Reading a nanobody interface, edit by edit

The surface this nanobody covers is built mainly from beta strands and mixes nonpolar side chains with charged ones. It belongs to an ATP synthase F1 complex delta/epsilon subunit N-terminal domain-containing protein from unclassified Candidatus Bipolaricaulota.

Target sequence: MDVRLIAADREVFSGEAKALYARGVEGWFGILPGHAPAAFALEDAPLRVVTDSGERTFQVKAGVVHVRRDGVVILADEVSQGA

Starting nanobody: QVQLVESGGGLVQAGDSLRVSCAGSGFTFSRYVVGWFRQAPGKEREFVASIFGISYTDYADSVRGRFTISRDNAESMMYLQMNSLKPEDTAVYYCAAVSPSAASFETPEEYAYWGQGTQVTVSS

This is the structural model for those sequences.
């Protein structure tokens, strides 16, 4: 599935991913290919993007995940690389 | 106090170009999705374009390829470049802002803040 992670000032990540794991207001959740369209408000917590070449971790502030038919878009005020 | 103020409307002929602008104040402009809507006489307000950040844009099918939305977060400005204008583009153009957490950026009812509009008139 195509994933775009977009901060207010720049596009931080764009690429194909096998899975996305994040913390929403009701707890941790995962998005896999074929997930139905939805939107999830994120807690200030690590966002994990699993790709063929490994796992990327981002620290997201004030984020929202939008699952669309053409891919997944994460919009956030601020994004930094995970530790 | 949040304010959105449009400018740059006017009377042009079909085939002309026009750029309308929106100035935002009273909020952190860069944290919002900002968009353009338009309303012709006797019609409902319709989506034109939206932008988050510098690269996440969307357009109504009727304007795709002719209109370009952009923003300057340092100046708290948003722009709509309108090329190849048609009489059907005649409307009051509204600037609006919504949280990125909104369910849709194309739905006027989701938008929290609105400008007062600028008139664009395209004669044949």
């Amino acid at each position: 599935m195509d994933v775009r992670l977009i901060a207010a000032d720049r596009e931080v990540f764009s690429g194909e991913a096998k899975a996305l794991y994040a913390r929403g207001v009701e707890g941790w959740f995962g998005i896999l290919p074929g997930h139905a369209p939805a939107a999830f408000a994120l807690e200030d917590a690590p966002l994990r993007v699993v790709t063929d070449s490994g796992e990327r971790t981002f620290q997201v502030k004030a984020g929202v995940v939008h699952v669309r038919r053409d891919g997944v878009v994460i919009l956030a005020d601020e994004v930094s690389q995970g530790a | 106090q949040v304010q959105l103020v449009e400018s740059g409307g006017g009377l042009v002929q079909a085939g002309d170009s026009l750029r309308v602008s929106c100035a935002g104040s009273g909020f952190t402009f860069s944290r919002y999705v900002v968009g353009w809507f338009r309303q012709a006489p006797g019609k409902e307000r319709e989506f034109v374009a939206s932008i988050f950040g510098i690269s996440y844009t969307d357009y109504a099918d009727s304007v795709r390829g002719r209109f370009t939305i952009s923003r300057d977060n340092a100046e708290s400005m948003m722009y709509l470049q309108m090329n190849s204008l048609k009489p059907e583009d005649t409307a009051v153009y509204y600037c609006a802002a919504v949280s990125p957490s909104a369910a849709s950026f194309e739905t006027p009812e989701e938008y929290a803040y609105w400008g007062q509009g600028t008139q664009v008139t395209v004669s044949s």

All structures and binding effects here are computed rather than measured, and they may be mistaken. Numbering runs sequentially along each chain, without an antibody scheme. Edits are always in the binder, whose binding loops are CDR1, CDR2 and CDR3. Each variant is compared with the reference, the best design so far, beginning with the starting nanobody.

We begin with Y56G/P100R. Binder Tyr56 lies against target Ile6, Val73 and Leu75 and hydrogen-bonds to Arg68, while Pro100 meets target Leu75 and makes a backbone hydrogen bond to His66. What is the net effect on binding?

Result: A predicted net loss. Gly56 and Arg100 only graze the target, and the binder shifts, loosening its packing on target Asp77 and Ala8. Stripping two rings from a nonpolar patch is a likely cause.

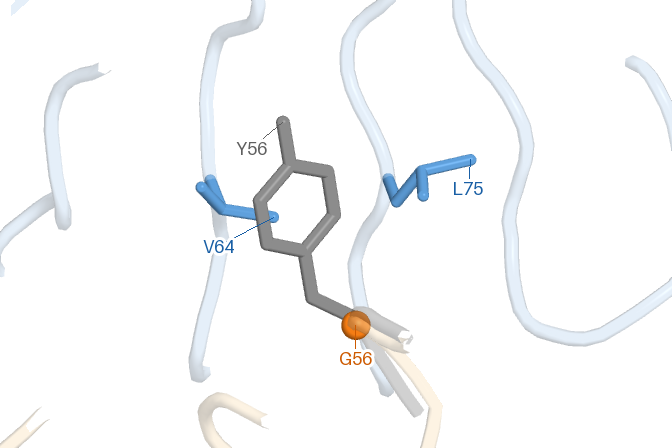
Y56G near target Val64 and Leu75, with the old binder laid onto the new pose; the old side chain is gray, the new one orange and target residues blue. The close-ups each come from a single predicted structure, whose polar contacts are dashed; the description keeps to bonds found in a majority of the models.

In S30F/S55Y/Y56M, Tyr56 changes along with Ser30 in CDR1, which brushes target Ala8, and Ser55 in CDR2, which hydrogen-bonds to target Glu11. Is this harmful or helpful?

Result: Very harmful, the prediction suggests. No reliable bound arrangement emerges, so there are no new contacts to read. Methionine cannot reproduce the tyrosine hydroxyl's bond, though any of the edits could be responsible.

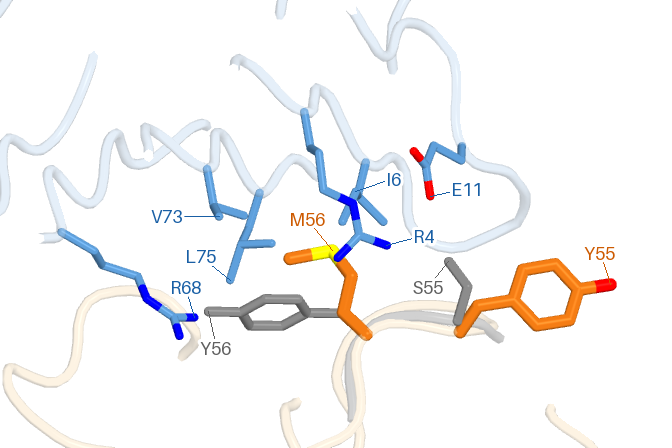
Y56M and S55Y, laid onto the earlier pose, near target Ile6, Glu11, Arg68 and Leu75.

Consider R31Q/I54V/S55P. Binder Arg31 forms a salt bridge with target Asp77, Ile54 skims target Ala8 and Asp9, and Ser55 bonds to target Glu11. Might this variant bind more poorly?

Result: Yes, far poorer binding is expected, and the binder cannot be placed with confidence. Glutamine lacks the charge for the salt bridge, while proline has no hydroxyl and constrains the backbone; either could matter.

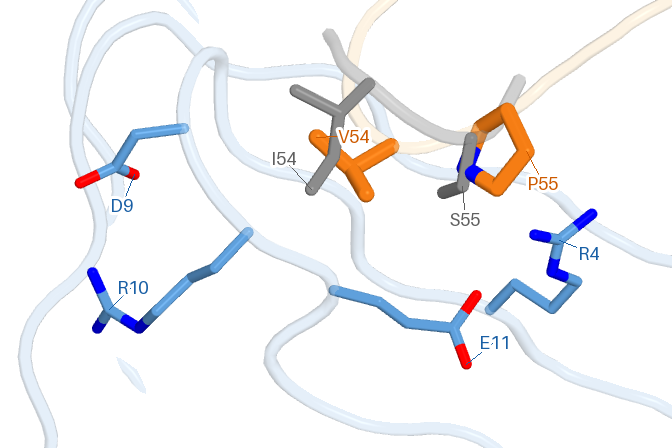
S55P and I54V beside target Arg4, Asp9, Arg10 and Glu11.

S30R/F52Y/P100I alters all three loops. Ser30 brushes target Ala8, Phe52 rests on target Ile6, Ala8 and Leu75, and Pro100 meets target His66 and Leu75. Will the binder engage more strongly?

Result: Yes, more strongly in the prediction, and this becomes the reference. Arg30 packs against target Ala8 and forms a salt bridge with Asp77. Tyr52 trades target Ile6 for Ala76, hydrogen-bonding to its backbone. Ile100 keeps the proline's contacts and adds target Val64, and Ser55 gains a backbone hydrogen bond to target Arg4. The edits seem to extend the interface while preserving most of it, though their shares cannot be separated.

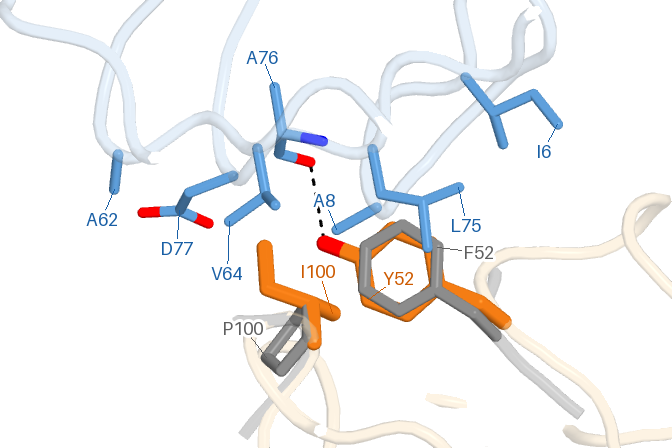
F52Y and P100I among target Ala8, Val64, Leu75 and Ala76.

With those three edits carried forward, take Y56N/S101N/A102V. Tyr56 covers the nonpolar patch, while Ser101 and Ala102 in CDR3 lightly touch target Val64 and His66, respectively. Is this a stronger or a weaker candidate?

Result: Much weaker, it seems from the prediction, which finds no dependable pose. Asparagine can hydrogen-bond but is probably too short and polar to replace the ring. The CDR3 edits may contribute too.

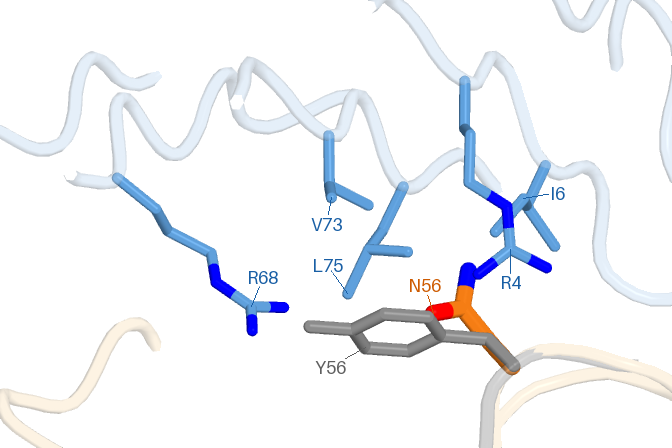
Y56N, laid onto the earlier pose, near target Ile6, Arg68, Val73 and Leu75.

R30S/R31N/S99D replaces both arginines that pair with target Asp77, along with Ser99, which has no lasting contact. What does that do to binding overall?

Result: A large net loss is predicted. Ser30 merely brushes target Ala8, Asn31 touches target Asp77 without a salt bridge, and Asp99 finds no partner. Removing two positive charges and adding a negative one probably suits this acidic part of the target badly.

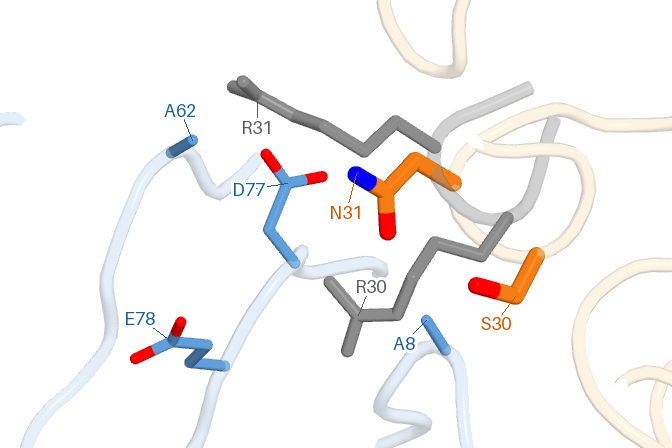
R30S and R31N near target Ala8, Ala62, Asp77 and Glu78.

Y52E/Y56I/F105Y changes three binder rings that all touch target Leu75; the two tyrosines also hydrogen-bond to target Ala76 and Arg68. Does it help or harm?

Result: It apparently does great harm to modelled binding. The pose moves, with Glu52 engaging target His66 and Arg68, Ile56 lying on target Arg4, Ile6 and Val73, and Tyr105 meeting target His66. None of the three now covers target Leu75, and the new contacts seem a poor exchange.

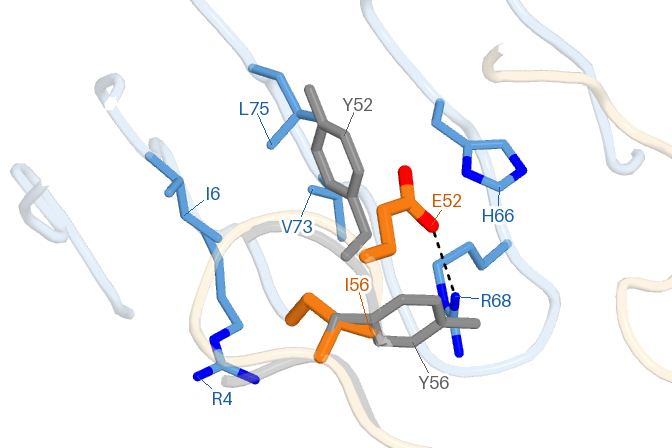
Y52E and Y56I, with the old binder laid onto the new pose, near target Ile6, His66, Arg68 and Leu75.

G53S/S55G moves a hydroxyl along CDR2. Gly53 sits lightly against target Ala7 and Ala8, and Ser55 bonds to target Arg4 and Glu11. Should we expect poorer binding?

Result: Yes, much poorer binding is predicted, with no trustworthy pose. Glycine at 55 has no side chain to offer target Glu11, and position 53 may need glycine's small size or backbone freedom.

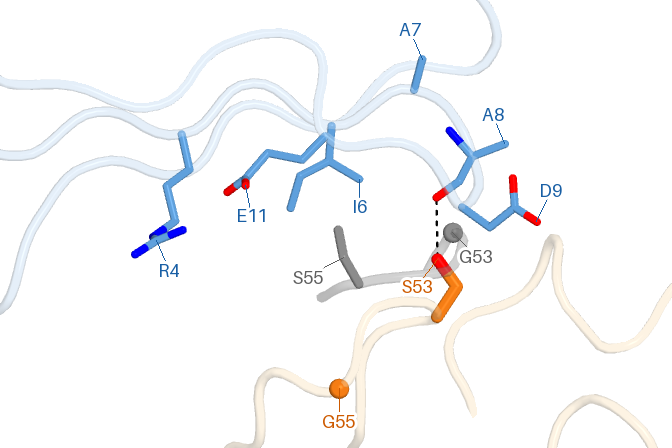
G53S and S55G beside target Arg4, Ala7, Ala8 and Glu11.

Now take R31Y/S55N/A102V. Arg31 pairs with target Asp77, Ser55 bonds to target Arg4 and Glu11, and Ala102 grazes target His66. Will these edits tighten the hold?

Result: No, the computed hold is far weaker, and the binder's placement is uncertain. Tyrosine cannot supply arginine's charge, which offers one explanation, but the other two edits cannot be cleared.

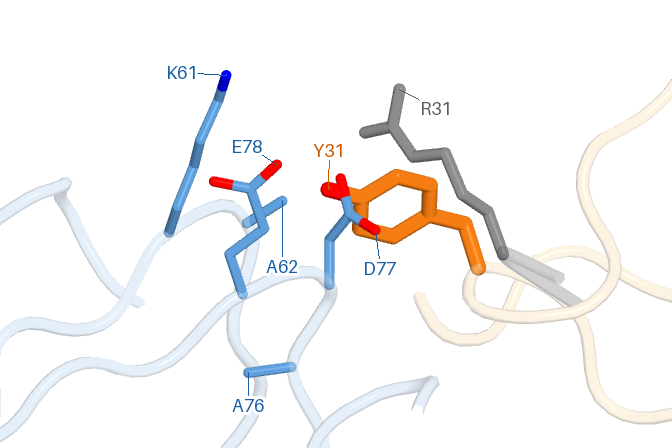
R31Y, laid onto the earlier pose, near target Ala62, Asp77 and Glu78.

Y52W/G53L/S101L enlarges three residues. Tyr52 fits against target Ala8, Leu75 and Ala76, Gly53 skims target Ala7 and Ala8, and Ser101 skims target Val64. Would this make a stronger or a weaker binder?

Result: Far weaker, by prediction, and no convincing complex forms. Tryptophan lacks the hydroxyl suited to the target backbone, and the added bulk may keep the loops from settling.

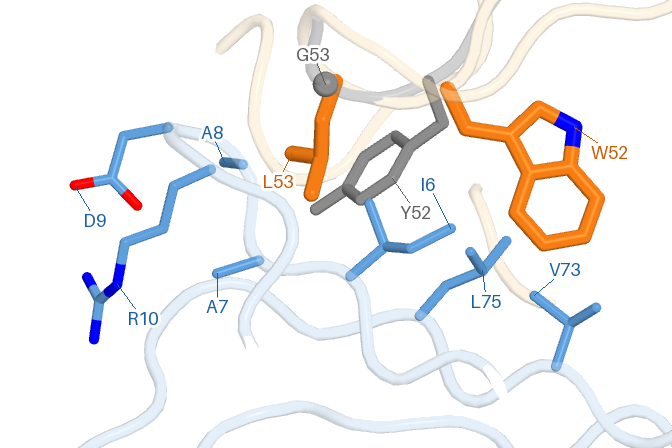
Y52W and G53L, laid onto the earlier pose, near target Ile6, Ala7, Ala8 and Leu75.

In Y56D/F105Y, both outgoing rings lie on target Leu75, and Tyr56 also reaches target Ile6, Val73 and Arg68. Where does the balance fall?

Result: On a large predicted loss. Asp56 forms salt bridges with target Arg4 and Arg68, but Tyr105 only grazes target His66, the binder shifts, and Tyr52 loses its bond to target Ala76. Charge pairing apparently cannot make up for the lost aromatic packing.

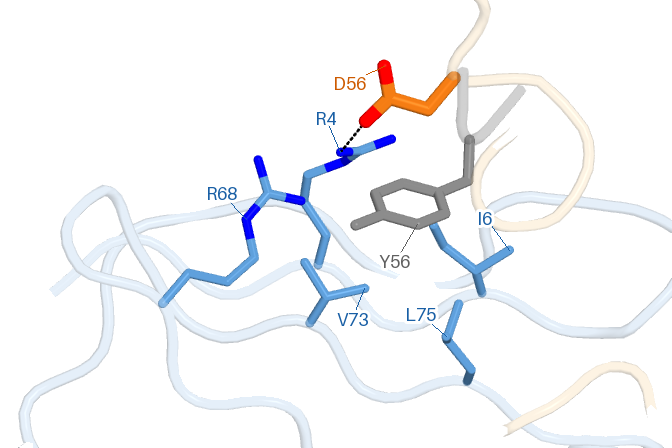
Y56D among target Arg4, Ile6, Arg68, Val73 and Leu75.

R30Y/D58Y replaces Arg30, which contacts target Ala8 and Asp77, and Asp58 in CDR2, which just reaches target Arg68. Are two more tyrosines harmful or helpful?

Result: Harmful, as modelled. Tyr30 still lies against target Ala8 but makes no salt bridge, and Tyr58 has no stable contact. Both sites may be better served by a charge opposite to the target's.

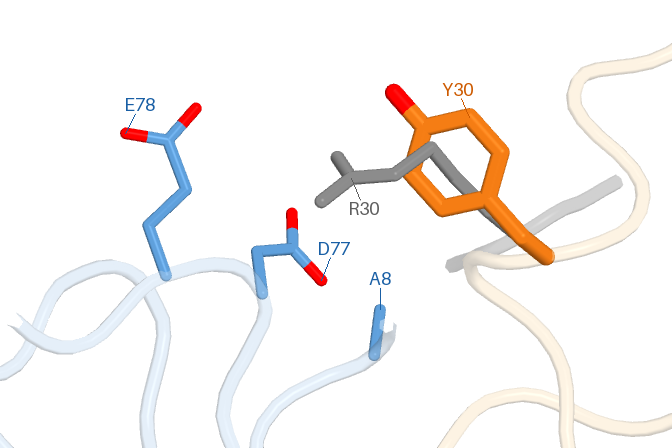
R30Y near target Ala8, Asp77 and Glu78.

Consider G53Y/I100L/F105Y. Gly53 skims target Ala7 and Ala8, Ile100 contacts target Val64, His66 and Leu75, and Phe105 rests on that same leucine. Might binding suffer?

Result: Yes, it is expected to suffer greatly. Tyr53 packs against target Ala8 and Asp9, and Tyr105 bonds to target His66. However, Leu100 gives up target Val64 and His66 while gaining Ala76, and Ser55 loses both its hydrogen bonds. Bulk at 53 may displace that nearby serine, so an edit's own contacts need not tell the whole story.

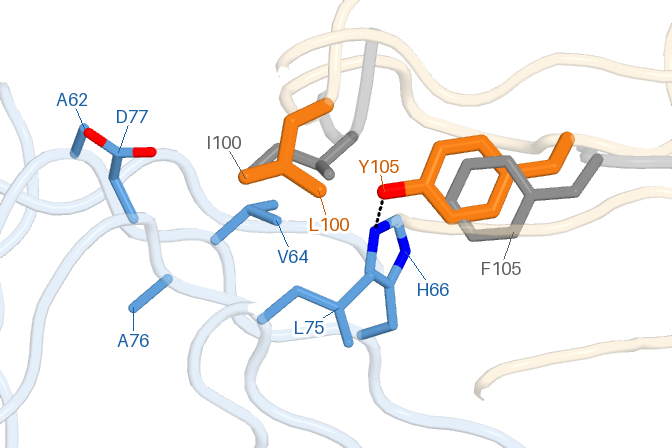
I100L and F105Y among target Val64, His66, Leu75 and Ala76.

T57I/D58E changes two neighbours in CDR2. Thr57 has no lasting target contact, and Asp58 only just reaches target Arg68. Will the binder engage more firmly?

Result: Yes, firmer binding is predicted, and this becomes the reference. Glu58 forms a salt bridge with target Arg68, plausibly because its extra methylene carries the charge farther. Ile57 makes no steady contact, so any contribution from it is unexplained.

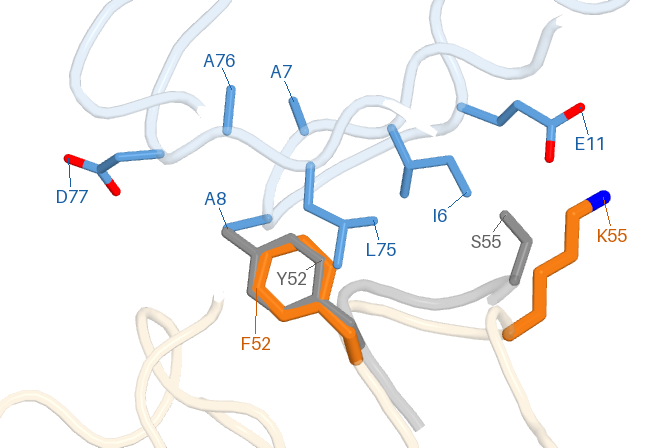
D58E and T57I with target Arg68.

On that new background comes Y52F/S55E/I100P. Tyr52 bonds to the backbone of target Ala76, Ser55 bonds to target Arg4 and Glu11, and Ile100 covers target Val64 and Leu75. Is the candidate stronger or weaker?

Result: Much weaker, the prediction indicates. Phe52 and Pro100 return to their starting contacts, giving up target Ala76 and Val64. Glu55 bonds to the backbone of target Glu11 but brings two negative charges together, so repulsion probably adds to the cost.

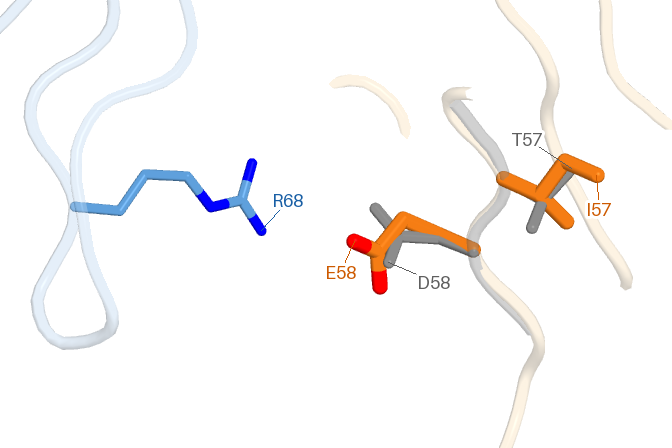
"""

Y52F and I100P"""A correction to the order is needed here. The variant Y52F/S55K comes before T57I/D58E, and the two preceding captions are misassigned: they should read "Y52F and S55K near target Glu11, Leu75 and Ala76" and "D58E and T57I with target Arg68".

Y52F/S55K is compared with the reference carrying only S30R/F52Y/P100I, where Tyr52 bonds to target Ala76 and Ser55 to target Arg4 and Glu11. What is its net effect?

Result: A predicted loss. Phe52 regains target Ile6 but loses the backbone bond, and Lys55 only grazes target Glu11. An opposite charge seems to be of little use without suitable geometry. Neither this variant nor Y52F/S55E/I100P is carried forward.

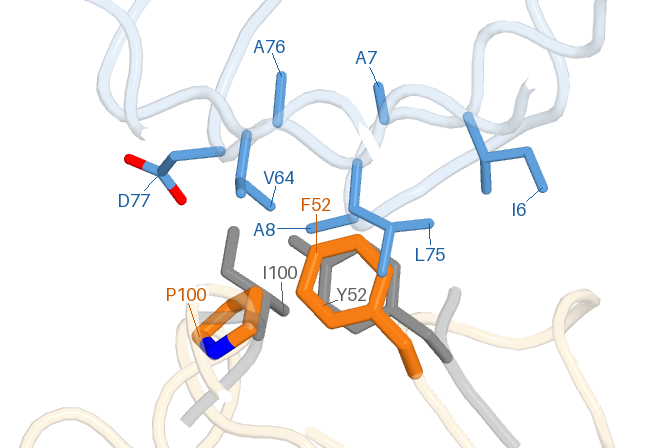
Y52F and I100P among target Ala8, Val64, Leu75 and Ala76.

Returning to the reference that includes T57I/D58E, take R31W/Y52V/A102L. Arg31 pairs with target Asp77, Tyr52 fits against target Ala8, Leu75 and Ala76, and Ala102 grazes target His66. Is this harmful or helpful?

Result: Very harmful, by prediction, with no reliable pose. Tryptophan cannot form the salt bridge, and valine lacks tyrosine's reach and hydroxyl, so two anchors may fail together.

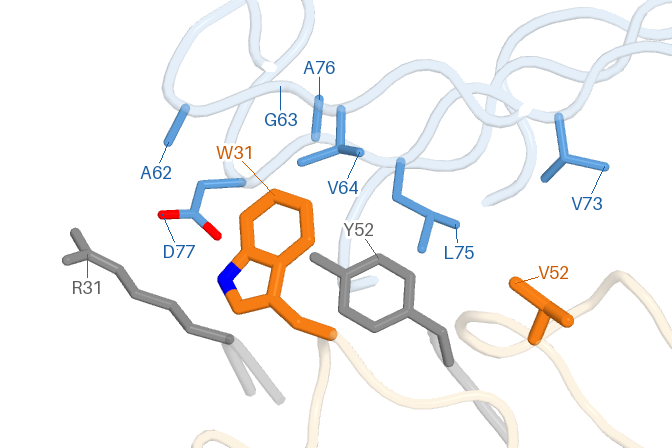
Y52V and R31W near target Val64, Leu75, Ala76 and Asp77.

R30N/I54V shortens Arg30, which contacts target Ala8 and Asp77, and Ile54, which skims target Ala8 and Asp9. Might this variant bind more poorly?

Result: Yes, far poorer binding is expected. Asn30 only brushes target Ala8, and Val54 has no steady contact. The lost salt bridge is the likelier cause, since every variant that removes Arg30 fares worse.

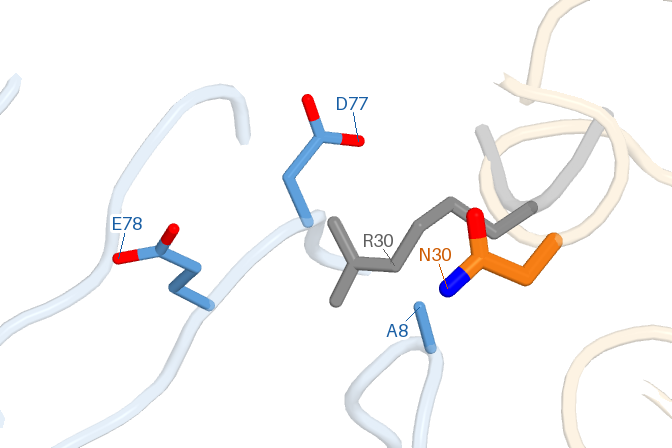
R30N near target Ala8, Asp77 and Glu78.

The best design overall carries S30R/F52Y/T57I/D58E/P100I. It is predicted to bind far better than the start, with moderate confidence in its modelled interface.

Final sequence: QVQLVESGGGLVQAGDSLRVSCAGSGFTFRRYVVGWFRQAPGKEREFVASIYGISYIEYADSVRGRFTISRDNAESMMYLQMNSLKPEDTAVYYCAAVSISAASFETPEEYAYWGQGTQVTVSS

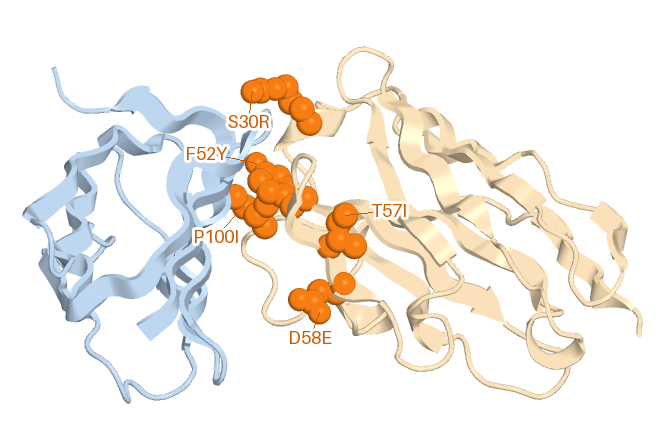
The final complex, with the target pale blue, the binder pale orange and side chains that differ from the start as orange spheres.

What does this target want from a binder? The predictions favor aromatic and branched nonpolar side chains around target Leu75, supplied by binder Tyr52, Tyr56, Ile100 and Phe105, with the tyrosines also hydrogen-bonding to target Ala76 and Arg68. Around that core, they favor Arg30 and Arg31 facing target Asp77, Glu58 reaching target Arg68, and a small, polar Ser55 beside target Arg4 and Glu11. Because the edits always come in groups, each preference is an inference. The predictions advise against neutralizing the two arginines, trading the central rings for charges, enlarging Gly53, or placing an acid beside target Glu11.